Engineering an antibody against a Flavobacteriaceae RNA-binding protein

The target is an RNA-binding protein, or possibly one domain of it, from an unclassified member of the Flavobacteriaceae. Its site is largely helical, with acidic and polar side chains beside hydrophobic ones.

Target sequence: MSDEAKKIKSILGEFISKNALTDGIDSARIQESWRELMGENIDAYTKKISLQQDILVVKLTSSILRQELSYGKDKIIEMINESLGKDKVRDIRFV

The binder is an antibody Fv, with heavy (HC) and light (LC) chains each numbered sequentially.

Starting sequences: VH: EVQLLESGGGLVQPGGSLRLSCAASGFTFSTSEMSWVRQAPGKGLEWVSAILGVLGLKYYADSVKGRFTISRDNSKNTLYLQMNSLRDEDTAVYYCAKHQYRRERGLSDDWGQGTLVTVSS VL: DIQMTQSPSSLSASVGDRVTITCQASQDVSNRLNWYQQRPGKAPKLLIFEATNLQTGVPSRFSGSGSGTDFTFTISSLQPEDIATYYCQQNYDLVKTFGQGTKLEIK

The two are predicted to dock like this:
Amino acid sequence: MSDEAKKIKSILGEFISKNALTDGIDSARIQESWRELMGENIDAYTKKISLQQDILVVKLTSSILRQELSYGKDKIIEMINESLGKDKVRDIRFV
Amino acid sequence: EVQLLESGGGLVQPGGSLRLSCAASGFTFSTSEMSWVRQAPGKGLEWVSAILGVLGLKYYADSVKGRFTISRDNSKNTLYLQMNSLRDEDTAVYYCAKHQYRRERGLSDDWGQGTLVTVSS
Amino acid sequence: DIQMTQSPSSLSASVGDRVTITCQASQDVSNRLNWYQQRPGKAPKLLIFEATNLQTGVPSRFSGSGSGTDFTFTISSLQPEDIATYYCQQNYDLVKTFGQGTKLEIK
């Protein structure tokens, strides 16, 4: 493997590690603020939150809430991104 | 500094209608969870309805579903309860309440002093 | 709806006594359990939220414990101003429910 190929591999490794860490921090910040942003009732039905790159996956224990929150996705995305201070979340999947 | 003032209670015959109001101040109204809770004379507390956060989702106790409608007017900072097809068992003091979670303070919970609704022939 | 059953329905105790009230939910409500105090002629007042967290300004003689379906509310040393009816409330479901209440009187 050439010296130039080793440098490219190292730069890609650092980029991947930084992005994985940033995604983990953003996911944790969303989880910590979820109750305050969404309120007591929605938080009580929220089983799991995970960030898959730019898609937030939210597991809800209520099928009715999955439907109702899906109609309000754009507002929820706006609230989350304002809380993060950046345009991280592009879409939400309620499962 | 949070203030909730209920009004609109009174005497009404069975089958009649009333609209309760709750004038609110001292907090961000449009994003708060708010509810109506009632208490029949000499009885315990019964949750009636709530309107949730910025999305304004609405939920009702089975005993009032289809007859009562919760709503709010964010421009007036006022919560409403439209009560139709009233029954004797709807006789109660009706409380307006505000609920808010803040990470630094926990669950904030503020109540009005209530308004009496009497349903009687 | 989630049924909330309080015990006892009424209780008489002396100033200084330890008072214990229990609340049982018909299904798992995690820690989403509140305790309210209602003095005669007054609106309810939140004392404890999330089963164990004391609300700001509430005296430390009040405490709560439990999770899931079984919850306990305790007054470590009863005071005259604690005459009230106490309610548990589950805040887990979209449709909230209160226990039937426990009326506390001073002997």

Residues without a chain label belong to the target. Initially, HC CDR2 reaches Asn41 and the helical surface from Glu68 to Met79, HC CDR3 lies against Arg35, Glu36 and Glu40, and LC CDR3 meets Asn41 and Tyr45. All structures and binding outcomes here come from computation, not experiment. Each step edits the baseline, the best design so far.

The first step, HC Y101K, reduces predicted binding. In CDR3, HC Tyr101 packs against Arg35, Glu36 and Glu40, whereas the lysine variant cannot be placed reliably. A positive charge might seem suited to the glutamates, but a flexible chain probably substitutes poorly for a broad ring.

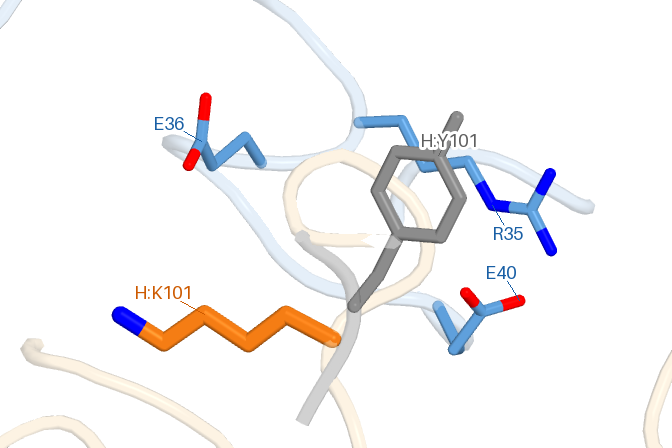
HC Y101K, laid onto the earlier pose, is shown with the old side chain gray, the new one orange, and target Arg35, Glu36 and Glu40 blue. The close-ups each come from a single predicted structure, whose polar contacts are dashed; the text follows the consensus of the predictions, so the two can differ.

With HC L55G, computed binding goes down. HC Leu55, in CDR2, rests on Gly72, Lys75 and Ile76. Glycine yields no dependable pose, plausibly because it removes this hydrophobic packing and loosens the loop.

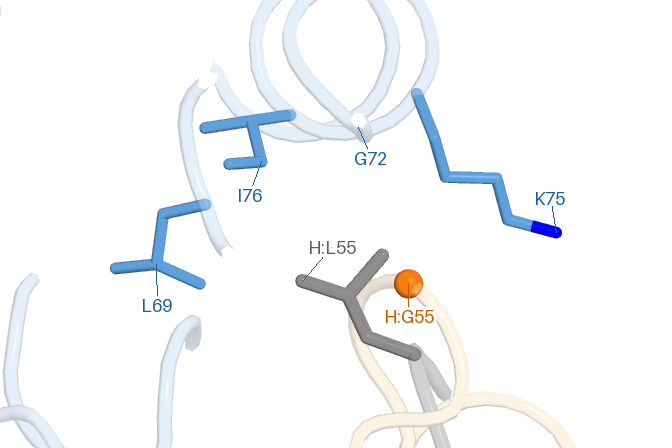
HC L55G is shown with Leu69, Gly72, Lys75 and Ile76.

The pair HC L57F/R102N is predicted to be deleterious. HC Leu57 lies against Glu68, while HC Arg102 only grazes Glu36. The variant's placement is uncertain, and the effect of added bulk cannot be separated from that of lost charge.

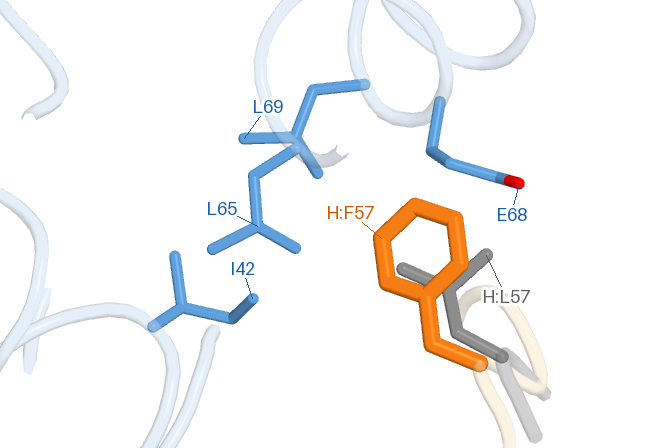
HC L57F appears beside Ile42, Leu65, Glu68 and Leu69.

HC Y101F leaves predicted binding essentially unchanged. Phenylalanine keeps the packing on Arg35 but gives up Glu36 and Glu40. Taken with the lysine result, this suggests that the ring matters more than its hydroxyl. The baseline retains tyrosine.

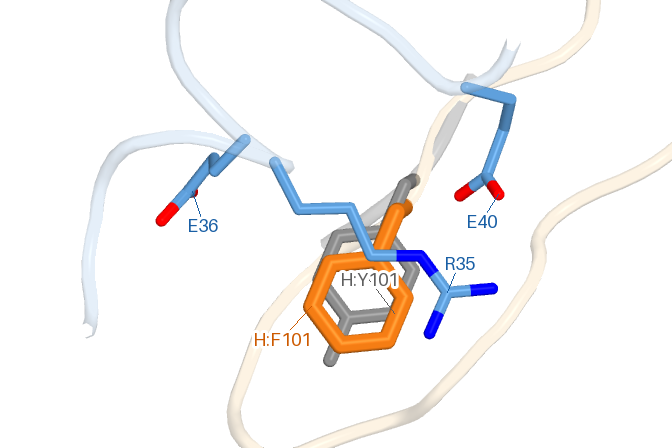
HC Y101F is shown with Arg35, Glu36 and Glu40.

HC L52Y improves predicted binding. Both side chains pack on Asn41, so the informative changes lie nearby in CDR2. HC Val54 now packs on Leu37 and forms a backbone-to-backbone hydrogen bond with it, and HC Leu55 reaches Met38. Tyrosine appears to seat the loop more favorably, although HC Leu57 leaves Glu68 and HC CDR3 loses some packing on Glu36 and Glu40. This variant becomes the baseline.

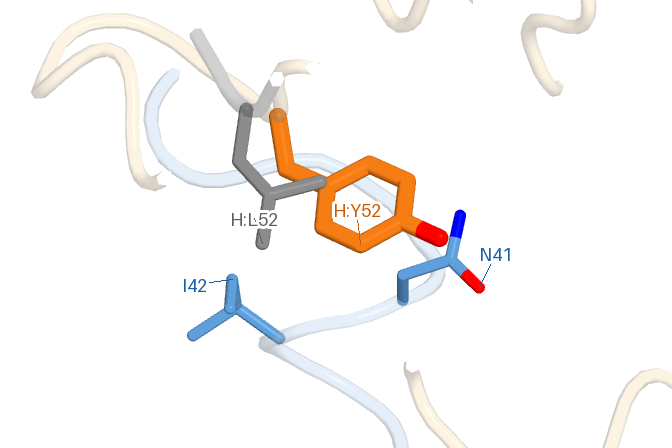
HC L52Y is drawn next to Asn41 and Ile42.

After HC V54A, the design is less likely to bind, by the model. Alanine preserves the backbone bond to Leu37 and the contact with Met79, but no longer packs on Leu37. In this setting, valine's extra methyl groups seem useful, and a new contact between HC Tyr52 and Ile42 does not compensate.

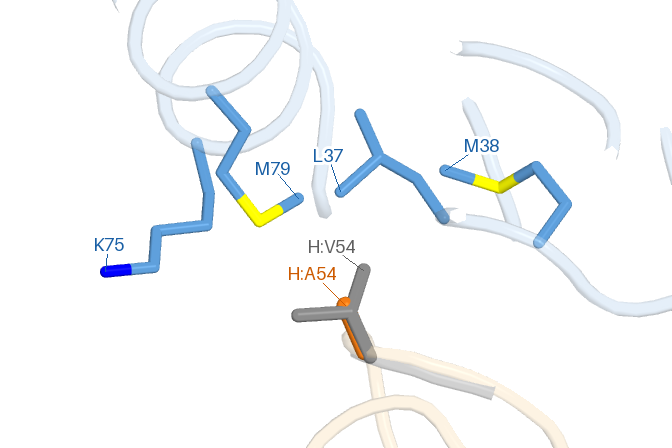
HC V54A is shown among Leu37, Met38, Lys75 and Met79.

LC N91T, in CDR3, lowers computed binding. Asparagine and threonine both make only glancing contact with Asn41, and HC Tyr52 again picks up Ile42. The contacts do not explain the decline.

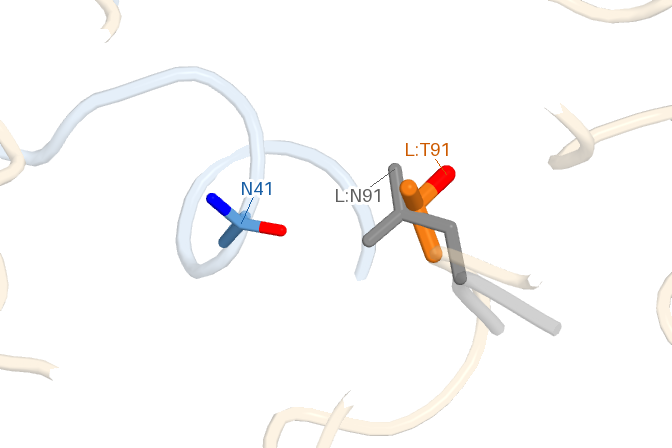
LC N91T appears beside Asn41.

The step HC T31D/R103V sharply reduces predicted binding. In CDR1, HC Thr31 brushes Glu36 and Leu37, whereas aspartate holds no stable contact. HC Arg103 forms a salt bridge with Glu32, which valine exchanges for packing on Glu32 and Glu36 and a backbone hydrogen bond to Glu36. Both edits make the binder more negative beside an acidic surface, a plausible liability, but neither is tested alone.

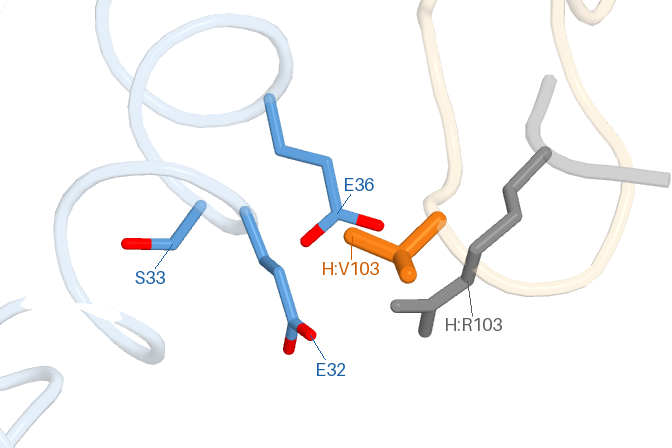
HC R103V is shown with Glu32, Ser33 and Glu36.

With HC Y52T, computed binding goes down steeply. Tyrosine packs on Asn41, while the threonine variant finds no convincing pose. Threonine also carries a hydroxyl, but is probably too short to fill the same space.

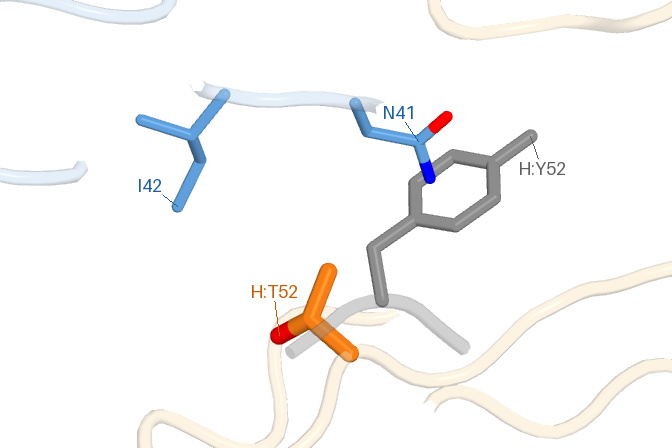
HC Y52T is drawn next to Asn41 and Ile42.

HC L57H is predicted to be strongly deleterious. In the current baseline, HC Leu57 packs on Ile42, and with histidine the complex cannot be modelled with confidence. A flat, polar ring is likely a poor partner for this aliphatic surface.

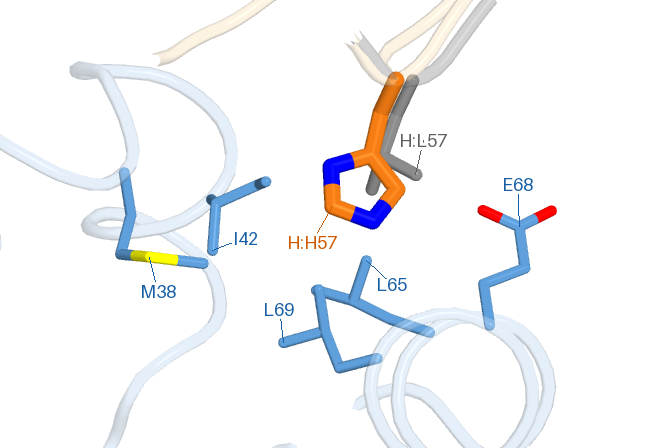
HC L57H is shown among Met38, Ile42, Leu65, Glu68 and Leu69.

Combining HC L55G/L57F makes the design much less likely to bind, by the model. Together, the original leucines cover Met38, Ile42, Gly72, Lys75 and Ile76, and replacing them leaves the pose unresolved. The glycine edit is already unfavorable alone on the starting design, so the phenylalanine's share remains unknown.

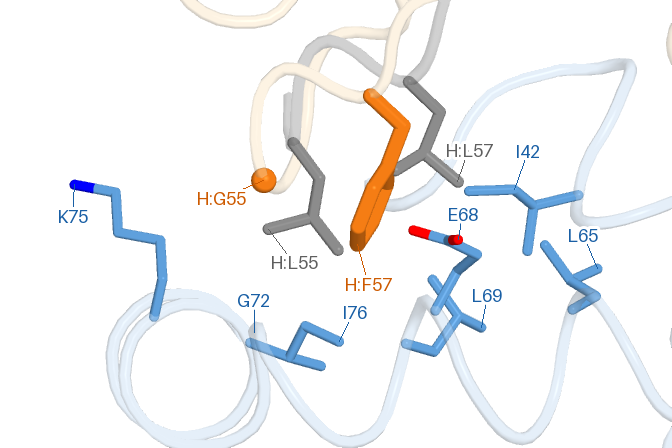
HC L55G/L57F appears with Ile42, Leu65, Glu68, Leu69, Gly72, Lys75 and Ile76.

For HC Y52F, predicted binding is greatly reduced. Phenylalanine still packs on Asn41, but HC Val54 loses both its backbone bond and its packing with Leu37, and the backbone of LC Tyr92 loses its hydrogen bond to Tyr45. Since only the hydroxyl is removed, that group probably helps position the loops, although no direct hydrogen bond from it to the target is seen.

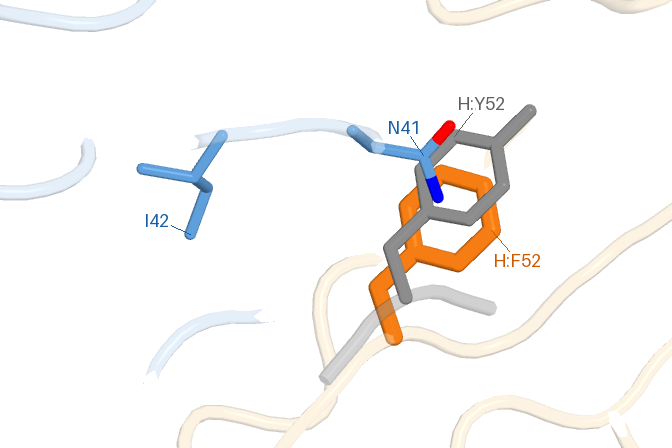
HC Y52F is shown with Asn41 and Ile42.

Computed binding falls with LC R32L/Y92F. In CDR1, LC Arg32 forms a salt bridge with Glu40, whereas leucine makes no lasting contact. LC Phe92 keeps the hydrogen bond to Tyr45, as expected for a bond made through the backbone. The lost charge pair is the likelier cause, though the edits are not separated.

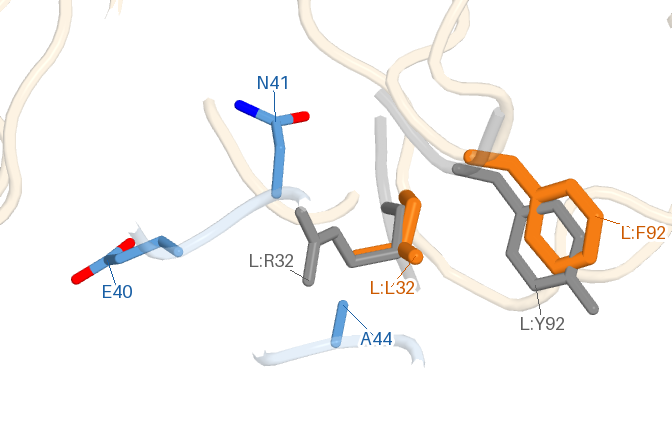
LC R32L/Y92F is drawn near Glu40, Asn41 and Ala44.

HC E33D, in CDR1, is predicted to be beneficial. Like glutamate, aspartate hydrogen-bonds to the backbone of Glu40 and Asn41 and to the Asn41 side chain, but it no longer packs on Glu40. HC Tyr52 gains Ile42, and LC Glu50 is no longer close to the like-charged Glu40. The shorter acid may preserve the polar network with less crowding and repulsion. The edit joins HC Tyr52 in the baseline.

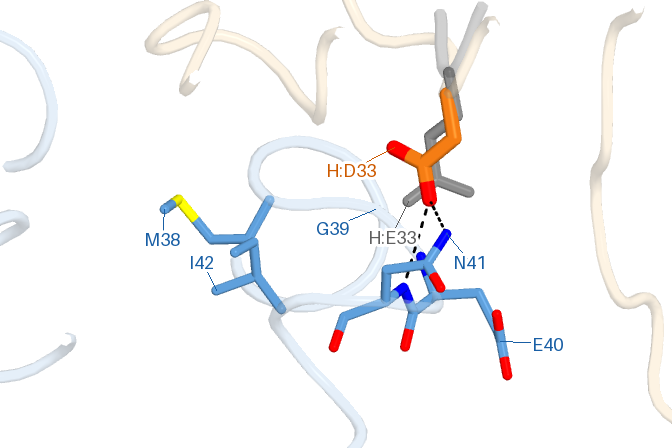
HC E33D is shown beside the stretch from Met38 to Ile42.

The edit HC V54F is predicted to be neutral. Phenylalanine retains valine's contacts with Leu37 and Met79 and adds Met38, Lys75 and Ile76. There is evidently room for a ring, but broader contact need not mean a better fit. Valine stays in the baseline.

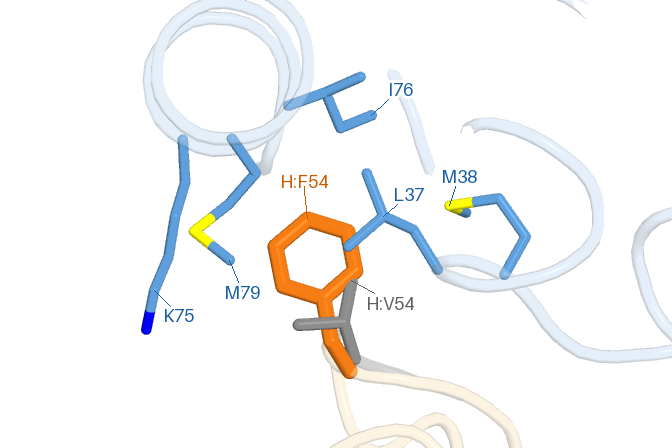
HC V54F appears among Leu37, Met38, Lys75, Ile76 and Met79.

With HC L55F, computed binding goes down markedly. The ring keeps Met38, Gly72 and Ile76 but trades Lys75 for Leu69. Elsewhere, HC Thr31 loses Leu37, and HC Glu104 approaches the like-charged Glu36. Since glycine also fares poorly, this position appears to need a hydrophobic side chain of about leucine's size and shape.

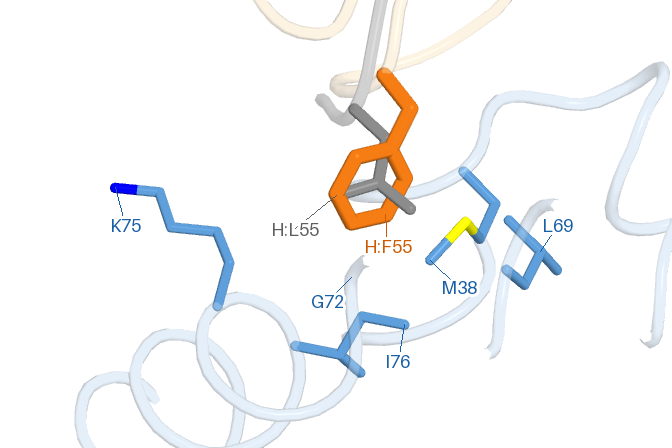
HC L55F is shown with Met38, Leu69, Gly72, Lys75 and Ile76.

The pair HC V54A/H99Q makes the design more likely to bind, by the model. Alanine gives up Met79 but keeps the packing and backbone bond with Leu37, and adds a backbone bond with Glu36. In CDR3, HC His99 has no persistent contact, while glutamine lightly touches Glu40. New hydrogen bonds also join the backbones of HC Leu55 and Leu37, and the backbone of HC Tyr101 to Glu40, as some packing elsewhere is lost.

A small side chain may let CDR2 lie closer to the helix. Yet alanine alone reduces predicted binding on an earlier baseline, so any benefit from it seems to depend on HC Gln99, HC Asp33 or both. Neither edit can take sole credit, and both enter the baseline.

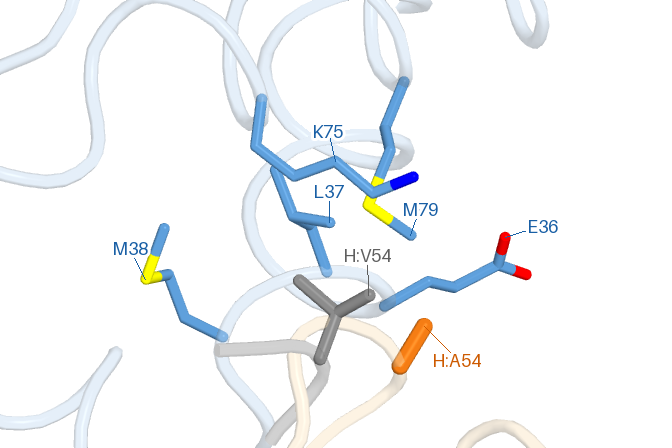
HC V54A is drawn with Glu36, Leu37, Met38, Lys75 and Met79.

HC Y52D greatly reduces predicted binding. Tyrosine packs on Asn41 and Ile42, whereas aspartate scarcely reaches Ile42. The pose shifts, and HC Ala54 loses its backbone bonds with Glu36 and Leu37, a loss that new packing on Arg35, Met38 and Glu68 does not offset. A short, charged side chain apparently cannot support the loop as tyrosine does.

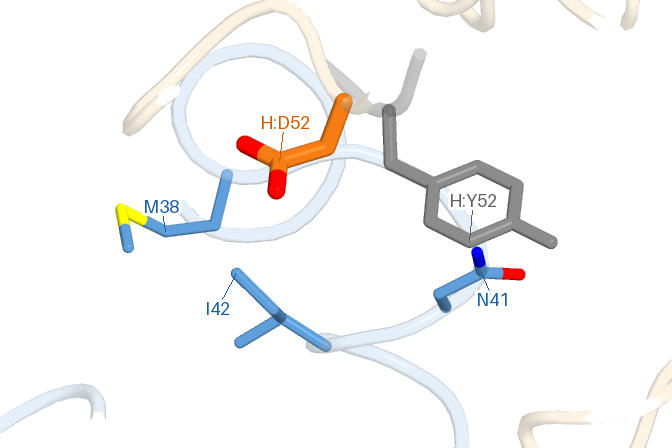
HC Y52D is shown with Met38, Asn41 and Ile42.

The best design overall carries HC E33D/L52Y/V54A/H99Q and the original LC. Its predicted binding is greatly improved over the start, and its interface is modelled with confidence.

Final sequences: VH: EVQLLESGGGLVQPGGSLRLSCAASGFTFSTSDMSWVRQAPGKGLEWVSAIYGALGLKYYADSVKGRFTISRDNSKNTLYLQMNSLRDEDTAVYYCAKQQYRRERGLSDDWGQGTLVTVSS VL: DIQMTQSPSSLSASVGDRVTITCQASQDVSNRLNWYQQRPGKAPKLLIFEATNLQTGVPSRFSGSGSGTDFTFTISSLQPEDIATYYCQQNYDLVKTFGQGTKLEIK

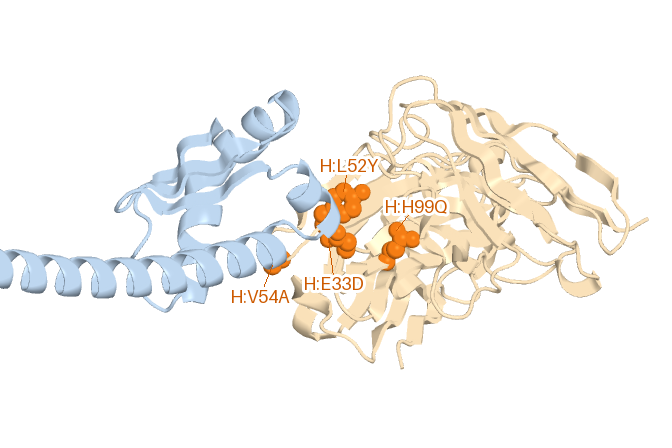
The final complex is shown with the target pale blue, the binder pale orange, and side chains that differ from the start as orange spheres.

The predictions favor a binder that follows the target from Glu36 to Ile42, combining backbone hydrogen bonds with closely fitted packing. At its center, Asn41 hydrogen-bonds with a short acid, HC Asp33, and with LC Lys96, while HC Tyr52 packs on Asn41 and Ile42. That position favors both the ring and its hydroxyl. Leucines suit HC positions 55 and 57, covering Leu37, Met38, Ile76 and Ile42. HC position 54 bonds through its backbone and accepts several hydrophobic sizes, with alanine favored only alongside HC Gln99 and HC Asp33. HC position 101 prefers an aromatic ring to lysine. HC Tyr59 at Glu68, and LC Tyr92 and LC Leu94 at Tyr45, complete the interface.

The model disfavors phenylalanine, threonine or aspartate at HC position 52, glycine or phenylalanine at HC position 55, histidine at HC position 57, and threonine at LC position 91. The paired edits also argue, less firmly, against removing arginines or adding negative charge beside the target's glutamates.